# Designing an antibody against a Janthinobacterium HPt domain-containing protein

The target is an HPt domain-containing protein from Janthinobacterium sp. AD80.

Target sequence: MFGEDRLVQGEILALFVAETRDRLAGIAHALRYARMASARVLEQEIFDTSTALGLVQLRQLSGAAVHASFNNDIEAQRRLHADLLMALEVLSSAVTQLQQPQLYEDRRRDTESQR

Starting antibody Fv, numbered sequentially along each chain: VH: EVQLVESGGGLIQPGGSLRLSCAASGLTVYDYWMSWVRQAPGKGLEWVSVIYLNILINYADSVKGRFTISRDNSKNTLYLQMNSLRAEDTAVYYCARLDGDFDSWGQGTLVTVSS VL: DIQMTQSPSSLSASVGDRVTITCQASQDDDYILNWYQQKPGKAPKLLIYDADKLQTGVPSRFSGSGSGTDFTFTISSLQPEDIATYYCQQYDYRTYTFGQGTRLEIK

The predicted pose of the binder on its target:
Amino acid sequence: MFGEDRLVQGEILALFVAETRDRLAGIAHALRYARMASARVLEQEIFDTSTALGLVQLRQLSGAAVHASFNNDIEAQRRLHADLLMALEVLSSAVTQLQQPQLYEDRRRDTESQR
Amino acid sequence: EVQLVESGGGLIQPGGSLRLSCAASGLTVYDYWMSWVRQAPGKGLEWVSVIYLNILINYADSVKGRFTISRDNSKNTLYLQMNSLRAEDTAVYYCARLDGDFDSWGQGTLVTVSS
Amino acid sequence: DIQMTQSPSSLSASVGDRVTITCQASQDDDYILNWYQQKPGKAPKLLIYDADKLQTGVPSRFSGSGSGTDFTFTISSLQPEDIATYYCQQYDYRTYTFGQGTRLEIK
């Protein structure tokens, strides 16, 4: 984990977001066609990368999805996929702030003025 | 009953722009893998672009950088913005739900790019 | 980029004949292989999805088989209404690729 450079940290998290979006699309495809092993591989990759980056919510949700895939629990898999999508959206918004400091500062000022 | 209705086709000069629309009923375009597929006169089918949720937008190499897929969820409408049109873009353009055993196509709208 | 090659590009057959069309993928990925029928002037129609699953409302004379890179579409007993162009199509959640098509005519 890079702790000293916001620009490098933002670039790593942006890559994670892009890769995780791709994996979530692949999981949706796998669930639609009952490709449970393929879904589990992608879920495990999200678990491993979120663990490495200290992203607790994504780690917890993807771990639960891996567990659900071993139990062939398709309904839990669909629910957890939706939860992963929501969690990724929150992260994606935060990463956008980090990658564009001027945009981040402008949004922060707008939010404070709405208080 | 699912219905997809394309509009916006016509005759345009090379270098011009057109926006195609696909009004949907009986399905919510946001929830499905929605595509544009084209067919040049007397030729085969060519996939153009896909959109799924907020996690996937992709294009065929032949249109990348020139075409933009989008949707307006409040109007349940899919769009294809086509810029820098070329003669080889002449085709019938179909809006389609290509999502597993879901198979829904519009009637197509003809785009002719000619001097 | 995956490519789909159909064989033959056209064929003529008699009513009642068994018709076979093949589709070869350039790579063996975990993708979905579909078969479409397109009649002149109409939008395509899905017949077979995921290699061998018959779409609802499609007659049982249509079938599909295959795995990996080699796929086969079969009409067990050709009917006059089966005049069409047939396409294989793969989908791997990011891109779609159609074969070049097989034009089928009745003698």

All structures and outcomes here are computed predictions about the interface, untested by experiment.

## The heavy-chain loops and their light-chain neighbours

What does heavy-chain Y52D/I55T with light-chain D50N do?

Prediction: The variant is expected to be strongly damaging relative to the starting design, which remains the reference, the best design so far. In the reference, heavy-chain Tyr52 of CDR-H2 rests on target Ala28, and heavy-chain Ile55 covers target Arg21, Leu24, Ala25 and Leu85. Light-chain Asp50 of CDR-L2 touches target Tyr33 and forms a salt bridge with target Arg35. The variant cannot be placed reliably, perhaps because it gives up both nonpolar surface and a complementary charge.

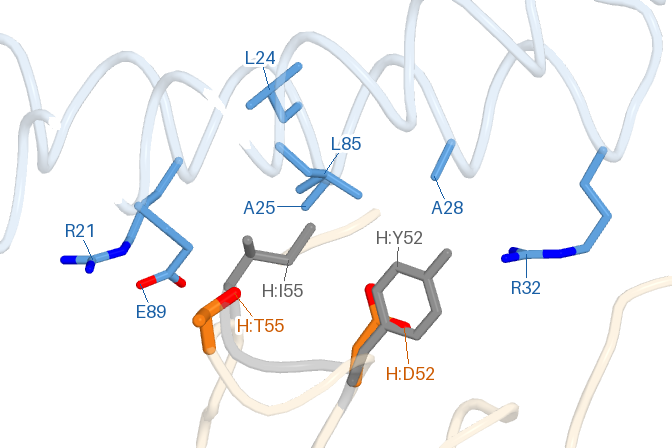
Heavy-chain Y52D/I55T is overlaid on the reference pose, with old side chains gray, new ones orange, and target residues including Ala25, Ala28 and Leu85 blue. Dashes in these pictures mark polar contacts in a single prediction; the discussion ignores those that don't recur across predictions.

How does heavy-chain W33L with light-chain D30T/Y91H fare?

Prediction: Modelled affinity is much lower. In the reference, heavy-chain Trp33 of CDR-H1 grazes target Ala25, light-chain Asp30 of CDR-L1 pairs with target Arg35, and light-chain Tyr91 of CDR-L3 lies against target His29 and Tyr33. Two aromatic side chains shrink and a charge disappears, but no dependable complex emerges, and the effects cannot be separated.

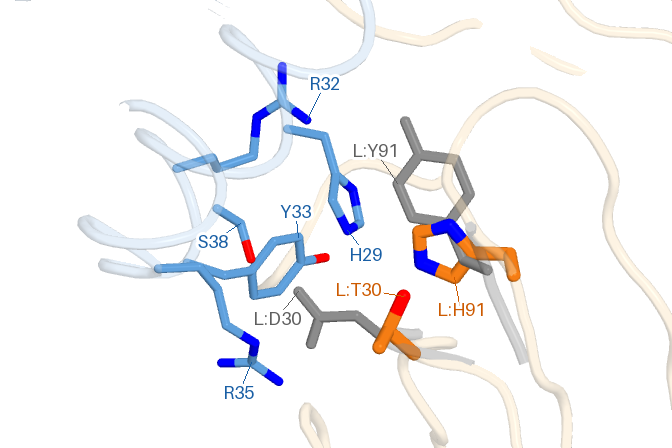
Light-chain D30T/Y91H is overlaid on the reference pose near target His29, Tyr33 and Arg35.

What follows from heavy-chain N54H with light-chain D50E/Y93E?

Prediction: This combination is predicted to be severely damaging. Beforehand, heavy-chain Asn54 hydrogen-bonds to target Glu89, while light-chain Tyr93 hydrogen-bonds to target Asp22 and covers target Ala25, Gly26 and His29. The new arrangement is uncertain. Light-chain Glu93 would plausibly repel target Asp22, and light-chain Glu50 keeps its charge but changes its reach toward target Arg35.

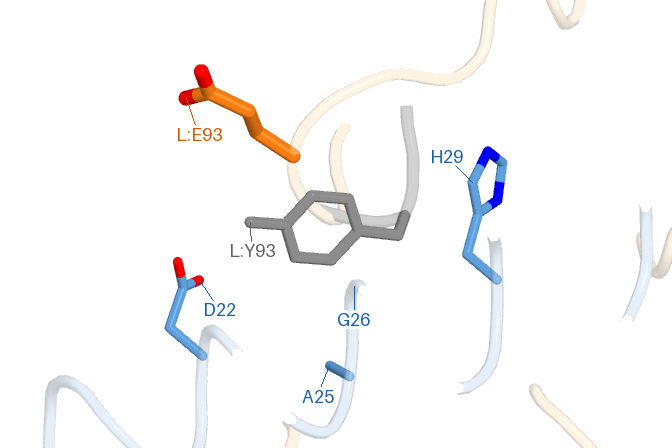
Light-chain Y93E is overlaid on the reference pose beside target Asp22, Ala25, Gly26 and His29.

What is the effect of heavy-chain G100I?

Prediction: Computed affinity is far lower. Heavy-chain Gly100 in CDR-H3 makes a backbone hydrogen bond to target Tyr33, and the variant has no trustworthy bound position. A branched side chain may crowd this close approach or disfavor a backbone shape that glycine allows.

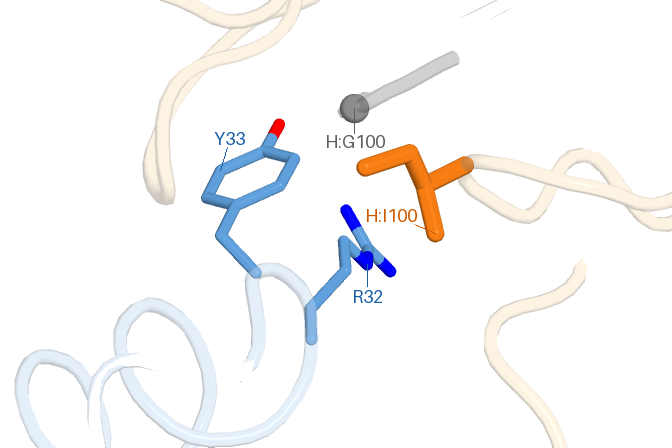
Heavy-chain G100I is shown with target Arg32 and Tyr33.

What about heavy-chain F102L, in the same loop?

Prediction: The replacement is expected to be strongly damaging. Heavy-chain Phe102 has no persistent contact with the target, yet the leucine variant yields no reliable complex. Direct contacts do not explain this result.

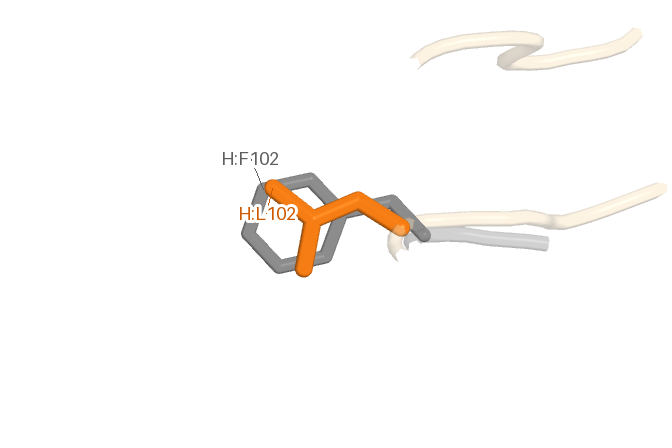
Heavy-chain F102L is overlaid on the reference pose, with no target residue close enough to draw.

How does light-chain I32H/D50E/R94P compare?

Prediction: Much lower affinity is predicted. In the reference, light-chain Ile32 leans on target His29 and Tyr33, while light-chain Asp50 and Arg94 form salt bridges with target Arg35 and Asp22, respectively. The variant's placement is unresolved. Histidine adds polarity, glutamate adds length, and proline removes a charge while constraining the loop; any could contribute.

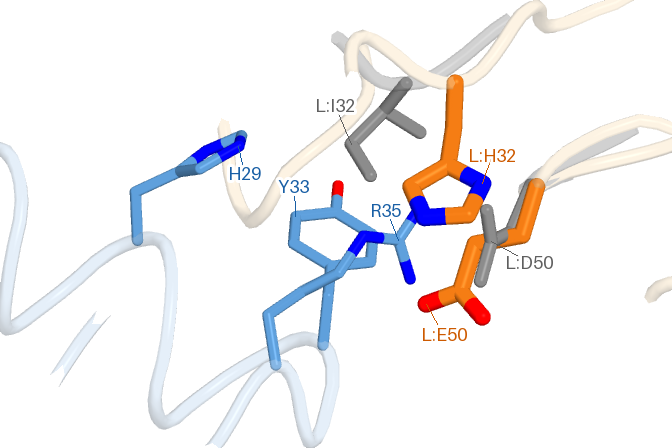
Light-chain I32H/D50E is overlaid on the reference pose near target His29, Tyr33 and Arg35.

What happens with heavy-chain Y30S?

Prediction: It is predicted to be severely damaging, so the starting design is still the reference. Heavy-chain Tyr30 of CDR-H1 makes no lasting target contact, and the serine variant cannot be positioned with confidence. The contacts offer no explanation, though the ring might support the loop's shape.

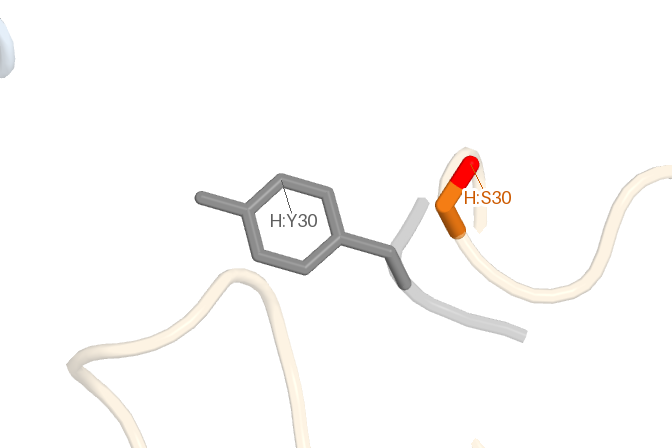
Heavy-chain Y30S is shown, with no target residue close enough to draw.

## The target helix from Asp22 to Tyr33

What does heavy-chain L56G with light-chain D92N/Y93W do?

Prediction: This variant is expected to be strongly advantageous and becomes the reference. Light-chain Trp93 retains tyrosine's hydrogen bond to target Asp22 and its cover of target Ala25, Gly26 and His29. It also bonds to the backbone of target Asp22 and reaches target Leu42. The small alanine and glycine probably leave room for a broad ring.

Heavy-chain Gly56 brushes target Ala25, where leucine had no steady contact, and light-chain position 92 still just grazes target His29. Nearby, light-chain Tyr91 gains a hydrogen bond to target Tyr33, while light-chain Ile32 loses its packing against target His29. Tryptophan is a plausible contributor, but its effect is not isolated.

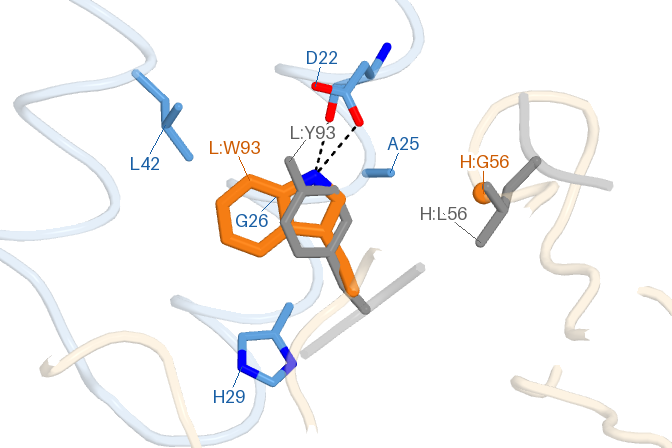
Light-chain Y93W and heavy-chain L56G are shown with target Asp22, Ala25, Gly26, His29 and Leu42.

How does heavy-chain I55R with light-chain D50K/Y91W fare?

Prediction: Modelled affinity is far lower, and no convincing complex forms. Heavy-chain Arg55 would bring positive charge to the patch around target Arg21 and Leu85 that isoleucine covers. Light-chain Lys50 reverses the charge that paired with target Arg35, and light-chain Trp91 may crowd target His29 and Tyr33.

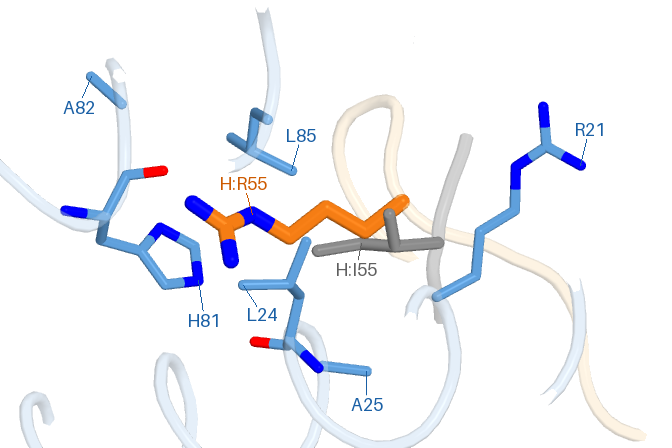
Heavy-chain I55R is overlaid on the reference pose near target Arg21, Leu24, Ala25 and Leu85.

What is the effect of light-chain Y91H alone?

Prediction: Computed affinity is higher, and the replacement is carried forward. Tyrosine lay against target His29 and Tyr33 but hydrogen-bonded only to the latter. Light-chain His91 bonds to both and still rests on target His29. Heavy-chain Trp33 also gains packing against target His29, as does light-chain Asp50 against target Tyr33. The compact ring, able to donate and accept hydrogen bonds, seems to fit better. Its earlier failure probably reflects the accompanying replacements or the different background.

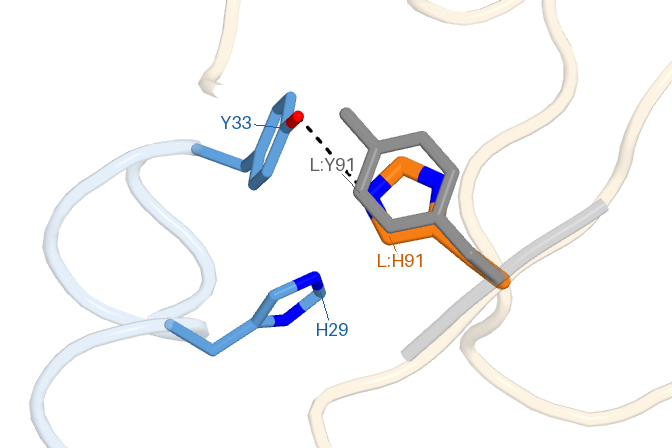
Light-chain Y91H is shown with target His29 and Tyr33.

What follows from heavy-chain N58Y?

Prediction: The replacement is predicted to be tolerated, with essentially no change, and the reference stays. In CDR-H2, heavy-chain Asn58 has no regular target partner, whereas tyrosine hydrogen-bonds to target Asp22. The new bond may only repay the cost of displacing water.

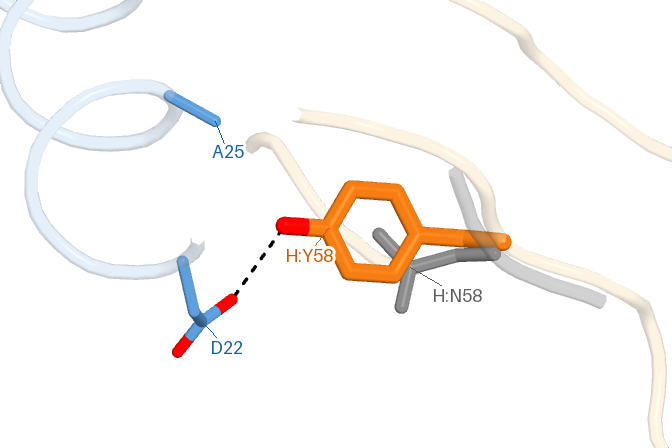
Heavy-chain N58Y is shown with target Asp22 and Ala25.

How does heavy-chain N54D/N58Y/F102L compare?

Prediction: The combination is expected to be advantageous, and all three replacements enter the reference. Heavy-chain Asp54 gives up asparagine's hydrogen bond to target Glu89 and lightly touches the oppositely charged target Arg21. Heavy-chain Tyr58 bonds to target Asp22 and rests on target Ala25, while heavy-chain Leu102 just reaches target Arg32. Alone, N58Y is neutral and F102L is strongly damaging in the starting design, so a replacement's predicted value appears to depend on its surroundings.

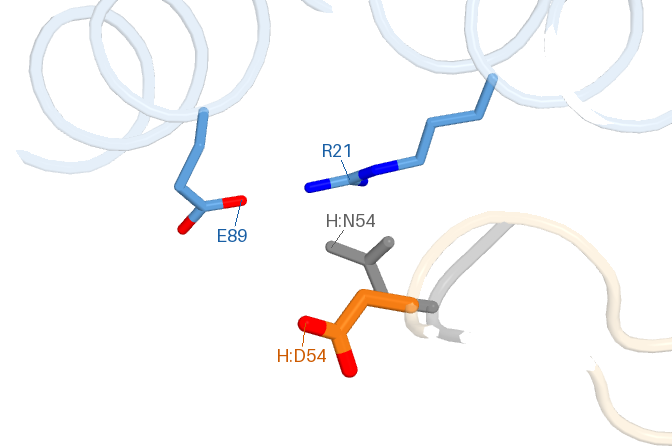
Heavy-chain N54D is shown with target Arg21 and Glu89.

## The target's Arg32, Arg35 and neighbouring surfaces

What happens with heavy-chain I55K/D99Y and light-chain R94I?

Prediction: Much lower affinity is expected. In the reference, heavy-chain Asp99 holds target Arg32 through a salt bridge and a backbone hydrogen bond, and light-chain Arg94 pairs with target Asp22. The variant removes both binder charges and puts lysine where heavy-chain Ile55 covers a largely nonpolar patch. Each could help explain why its bound position is uncertain.

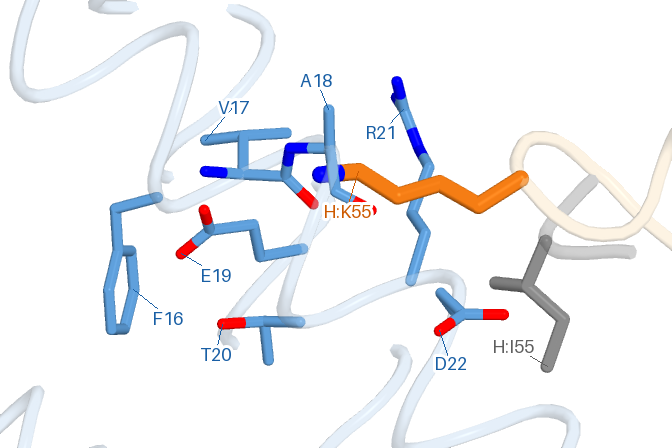
Heavy-chain I55K is overlaid on the reference pose with target residues Phe16 through Asp22.

What does heavy-chain Y52W/L102R with light-chain W93Y do?

Prediction: The variant is predicted to be damaging. Heavy-chain Trp52 keeps contact with target Ala28 and adds target Ala25 and His81, but heavy-chain Arg102 brings a like charge near target Arg32. Light-chain Tyr93 loses tryptophan's contact with target Leu42 and its bond to the backbone of target Asp22. Among other shifts, heavy-chain Ile55 leaves target Leu85 and light-chain Asp30 pairs with target Arg35. Repulsion and lost packing may outweigh the gains.

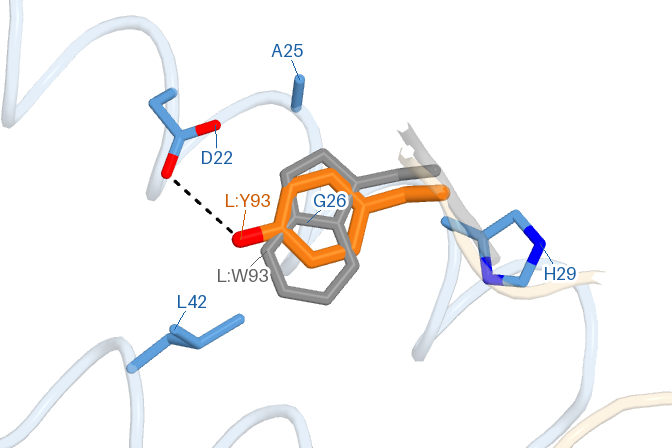
Light-chain W93Y is shown with target Asp22, Ala25, Gly26, His29 and Leu42.

How does heavy-chain Y52G/L53P with light-chain D50A fare?

Prediction: Modelled affinity is far lower. None of the new residues keeps a stable hold on the target. Heavy-chain position 52 loses target Ala28, heavy-chain position 53 loses a faint touch on target Leu85, and light-chain position 50 loses target Tyr33 and Arg35. Light-chain Asp30 and Ile32 pick up contacts with target Arg35, apparently without compensating. Glycine and proline might also reshape CDR-H2.

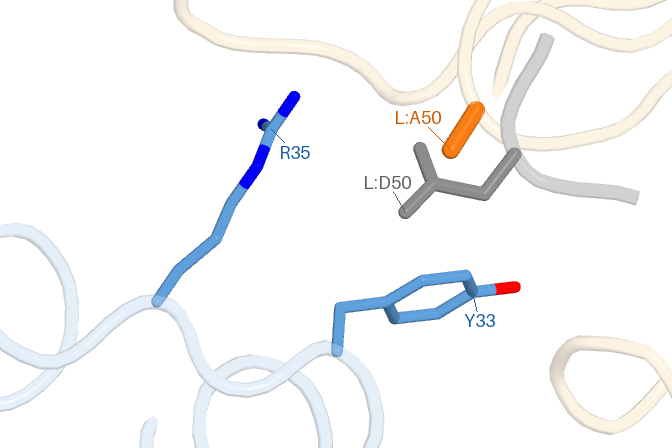
Light-chain D50A is shown with target Tyr33 and Arg35.

What about heavy-chain D101G with light-chain Y31R/R94P?

Prediction: These replacements are together expected to be severely damaging, with no dependable complex. They remove the salt bridges from heavy-chain Asp101 to target Arg32 and from light-chain Arg94 to target Asp22. Light-chain Tyr31 skims target Arg35, so arginine there could add repulsion.

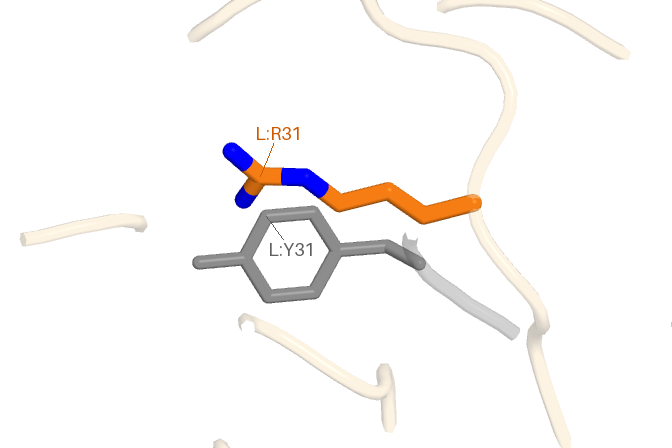
Light-chain Y31R is overlaid on the reference pose, with no target residue close enough to draw.

What is the effect of light-chain I32W?

Prediction: Computed affinity is lower. In the current reference, light-chain Ile32 sits against target His29 and Tyr33. Tryptophan instead contacts target Tyr33 and Arg35, and light-chain Asp30 gains a salt bridge to that arginine. The compact side chain's fit beside target His29 may be worth more than these additions.

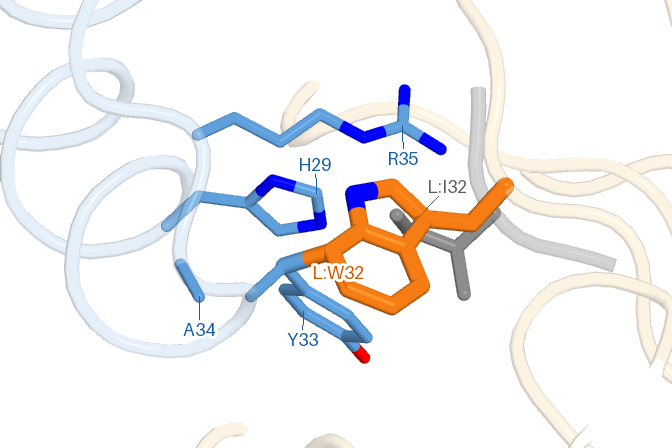
Light-chain I32W is shown with target His29, Tyr33, Ala34 and Arg35.

How does heavy-chain Y52M with light-chain D29G/I32L compare?

Prediction: Far lower affinity is predicted, and the variant's placement is unclear. Methionine replaces the ring on target Ala28, glycine removes a negative charge at the fringe of target Arg35, and leucine alters the branching beside target His29 and Tyr33. Shape may matter as much as hydrophobicity, though no single replacement can be blamed.

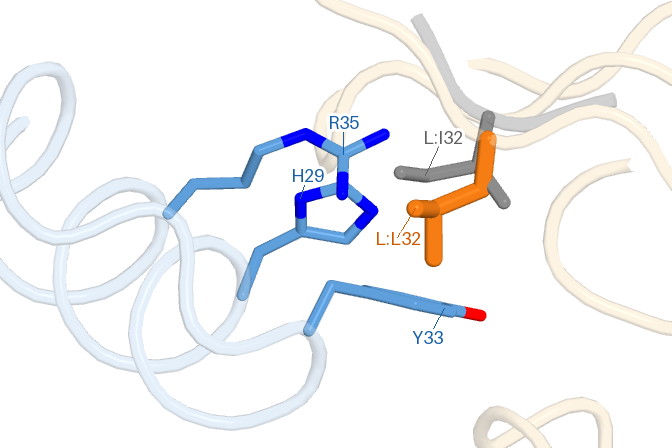
Light-chain I32L is overlaid on the reference pose near target His29, Tyr33 and Arg35.

## The whole interface

The best design carries heavy-chain N54D/L56G/N58Y/F102L and light-chain Y91H/D92N/Y93W. Its interface is modelled with confidence, and its predicted affinity is much higher than the starting design's.

Final sequence: VH: EVQLVESGGGLIQPGGSLRLSCAASGLTVYDYWMSWVRQAPGKGLEWVSVIYLDIGIYYADSVKGRFTISRDNSKNTLYLQMNSLRAEDTAVYYCARLDGDLDSWGQGTLVTVSS VL: DIQMTQSPSSLSASVGDRVTITCQASQDDDYILNWYQQKPGKAPKLLIYDADKLQTGVPSRFSGSGSGTDFTFTISSLQPEDIATYYCQQHNWRTYTFGQGTRLEIK

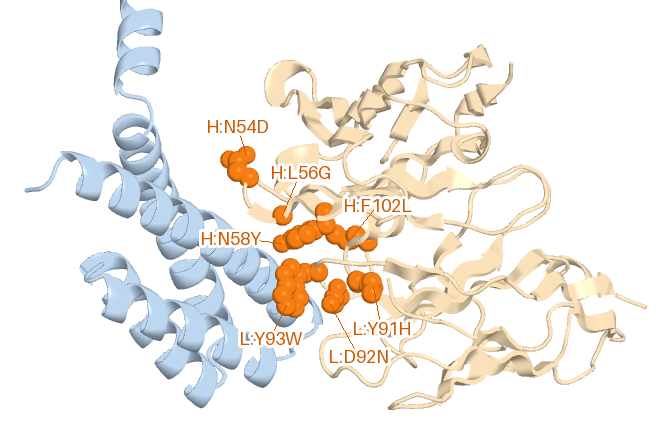
The final complex has the target in pale blue and the binder in pale orange, with side chains that differ from the start as orange spheres.

The predictions favor close packing along the target helix. A broad aromatic, light-chain Trp93, covers target Ala25, Gly26 and His29. A small hydrogen-bonding ring, light-chain His91, and a compact aliphatic, light-chain Ile32, meet target His29 and Tyr33. Nonpolar heavy-chain Ile55 covers the patch around target Leu24 and Leu85, while heavy-chain Trp33, Tyr52 and Tyr58 add aromatic packing.

Around this core, the predictions favor complementary charges: heavy-chain Asp99 and Asp101 for target Arg32, light-chain Asp50 for target Arg35, and light-chain Arg94 for target Asp22.

Single replacements argue for keeping heavy-chain Gly100 and Tyr30 and avoiding tryptophan at light-chain position 32. Combined replacements suggest, less directly, avoiding positive charge near the target's arginines, polar or charged residues at heavy-chain position 55, and loss of the ring at heavy-chain position 52.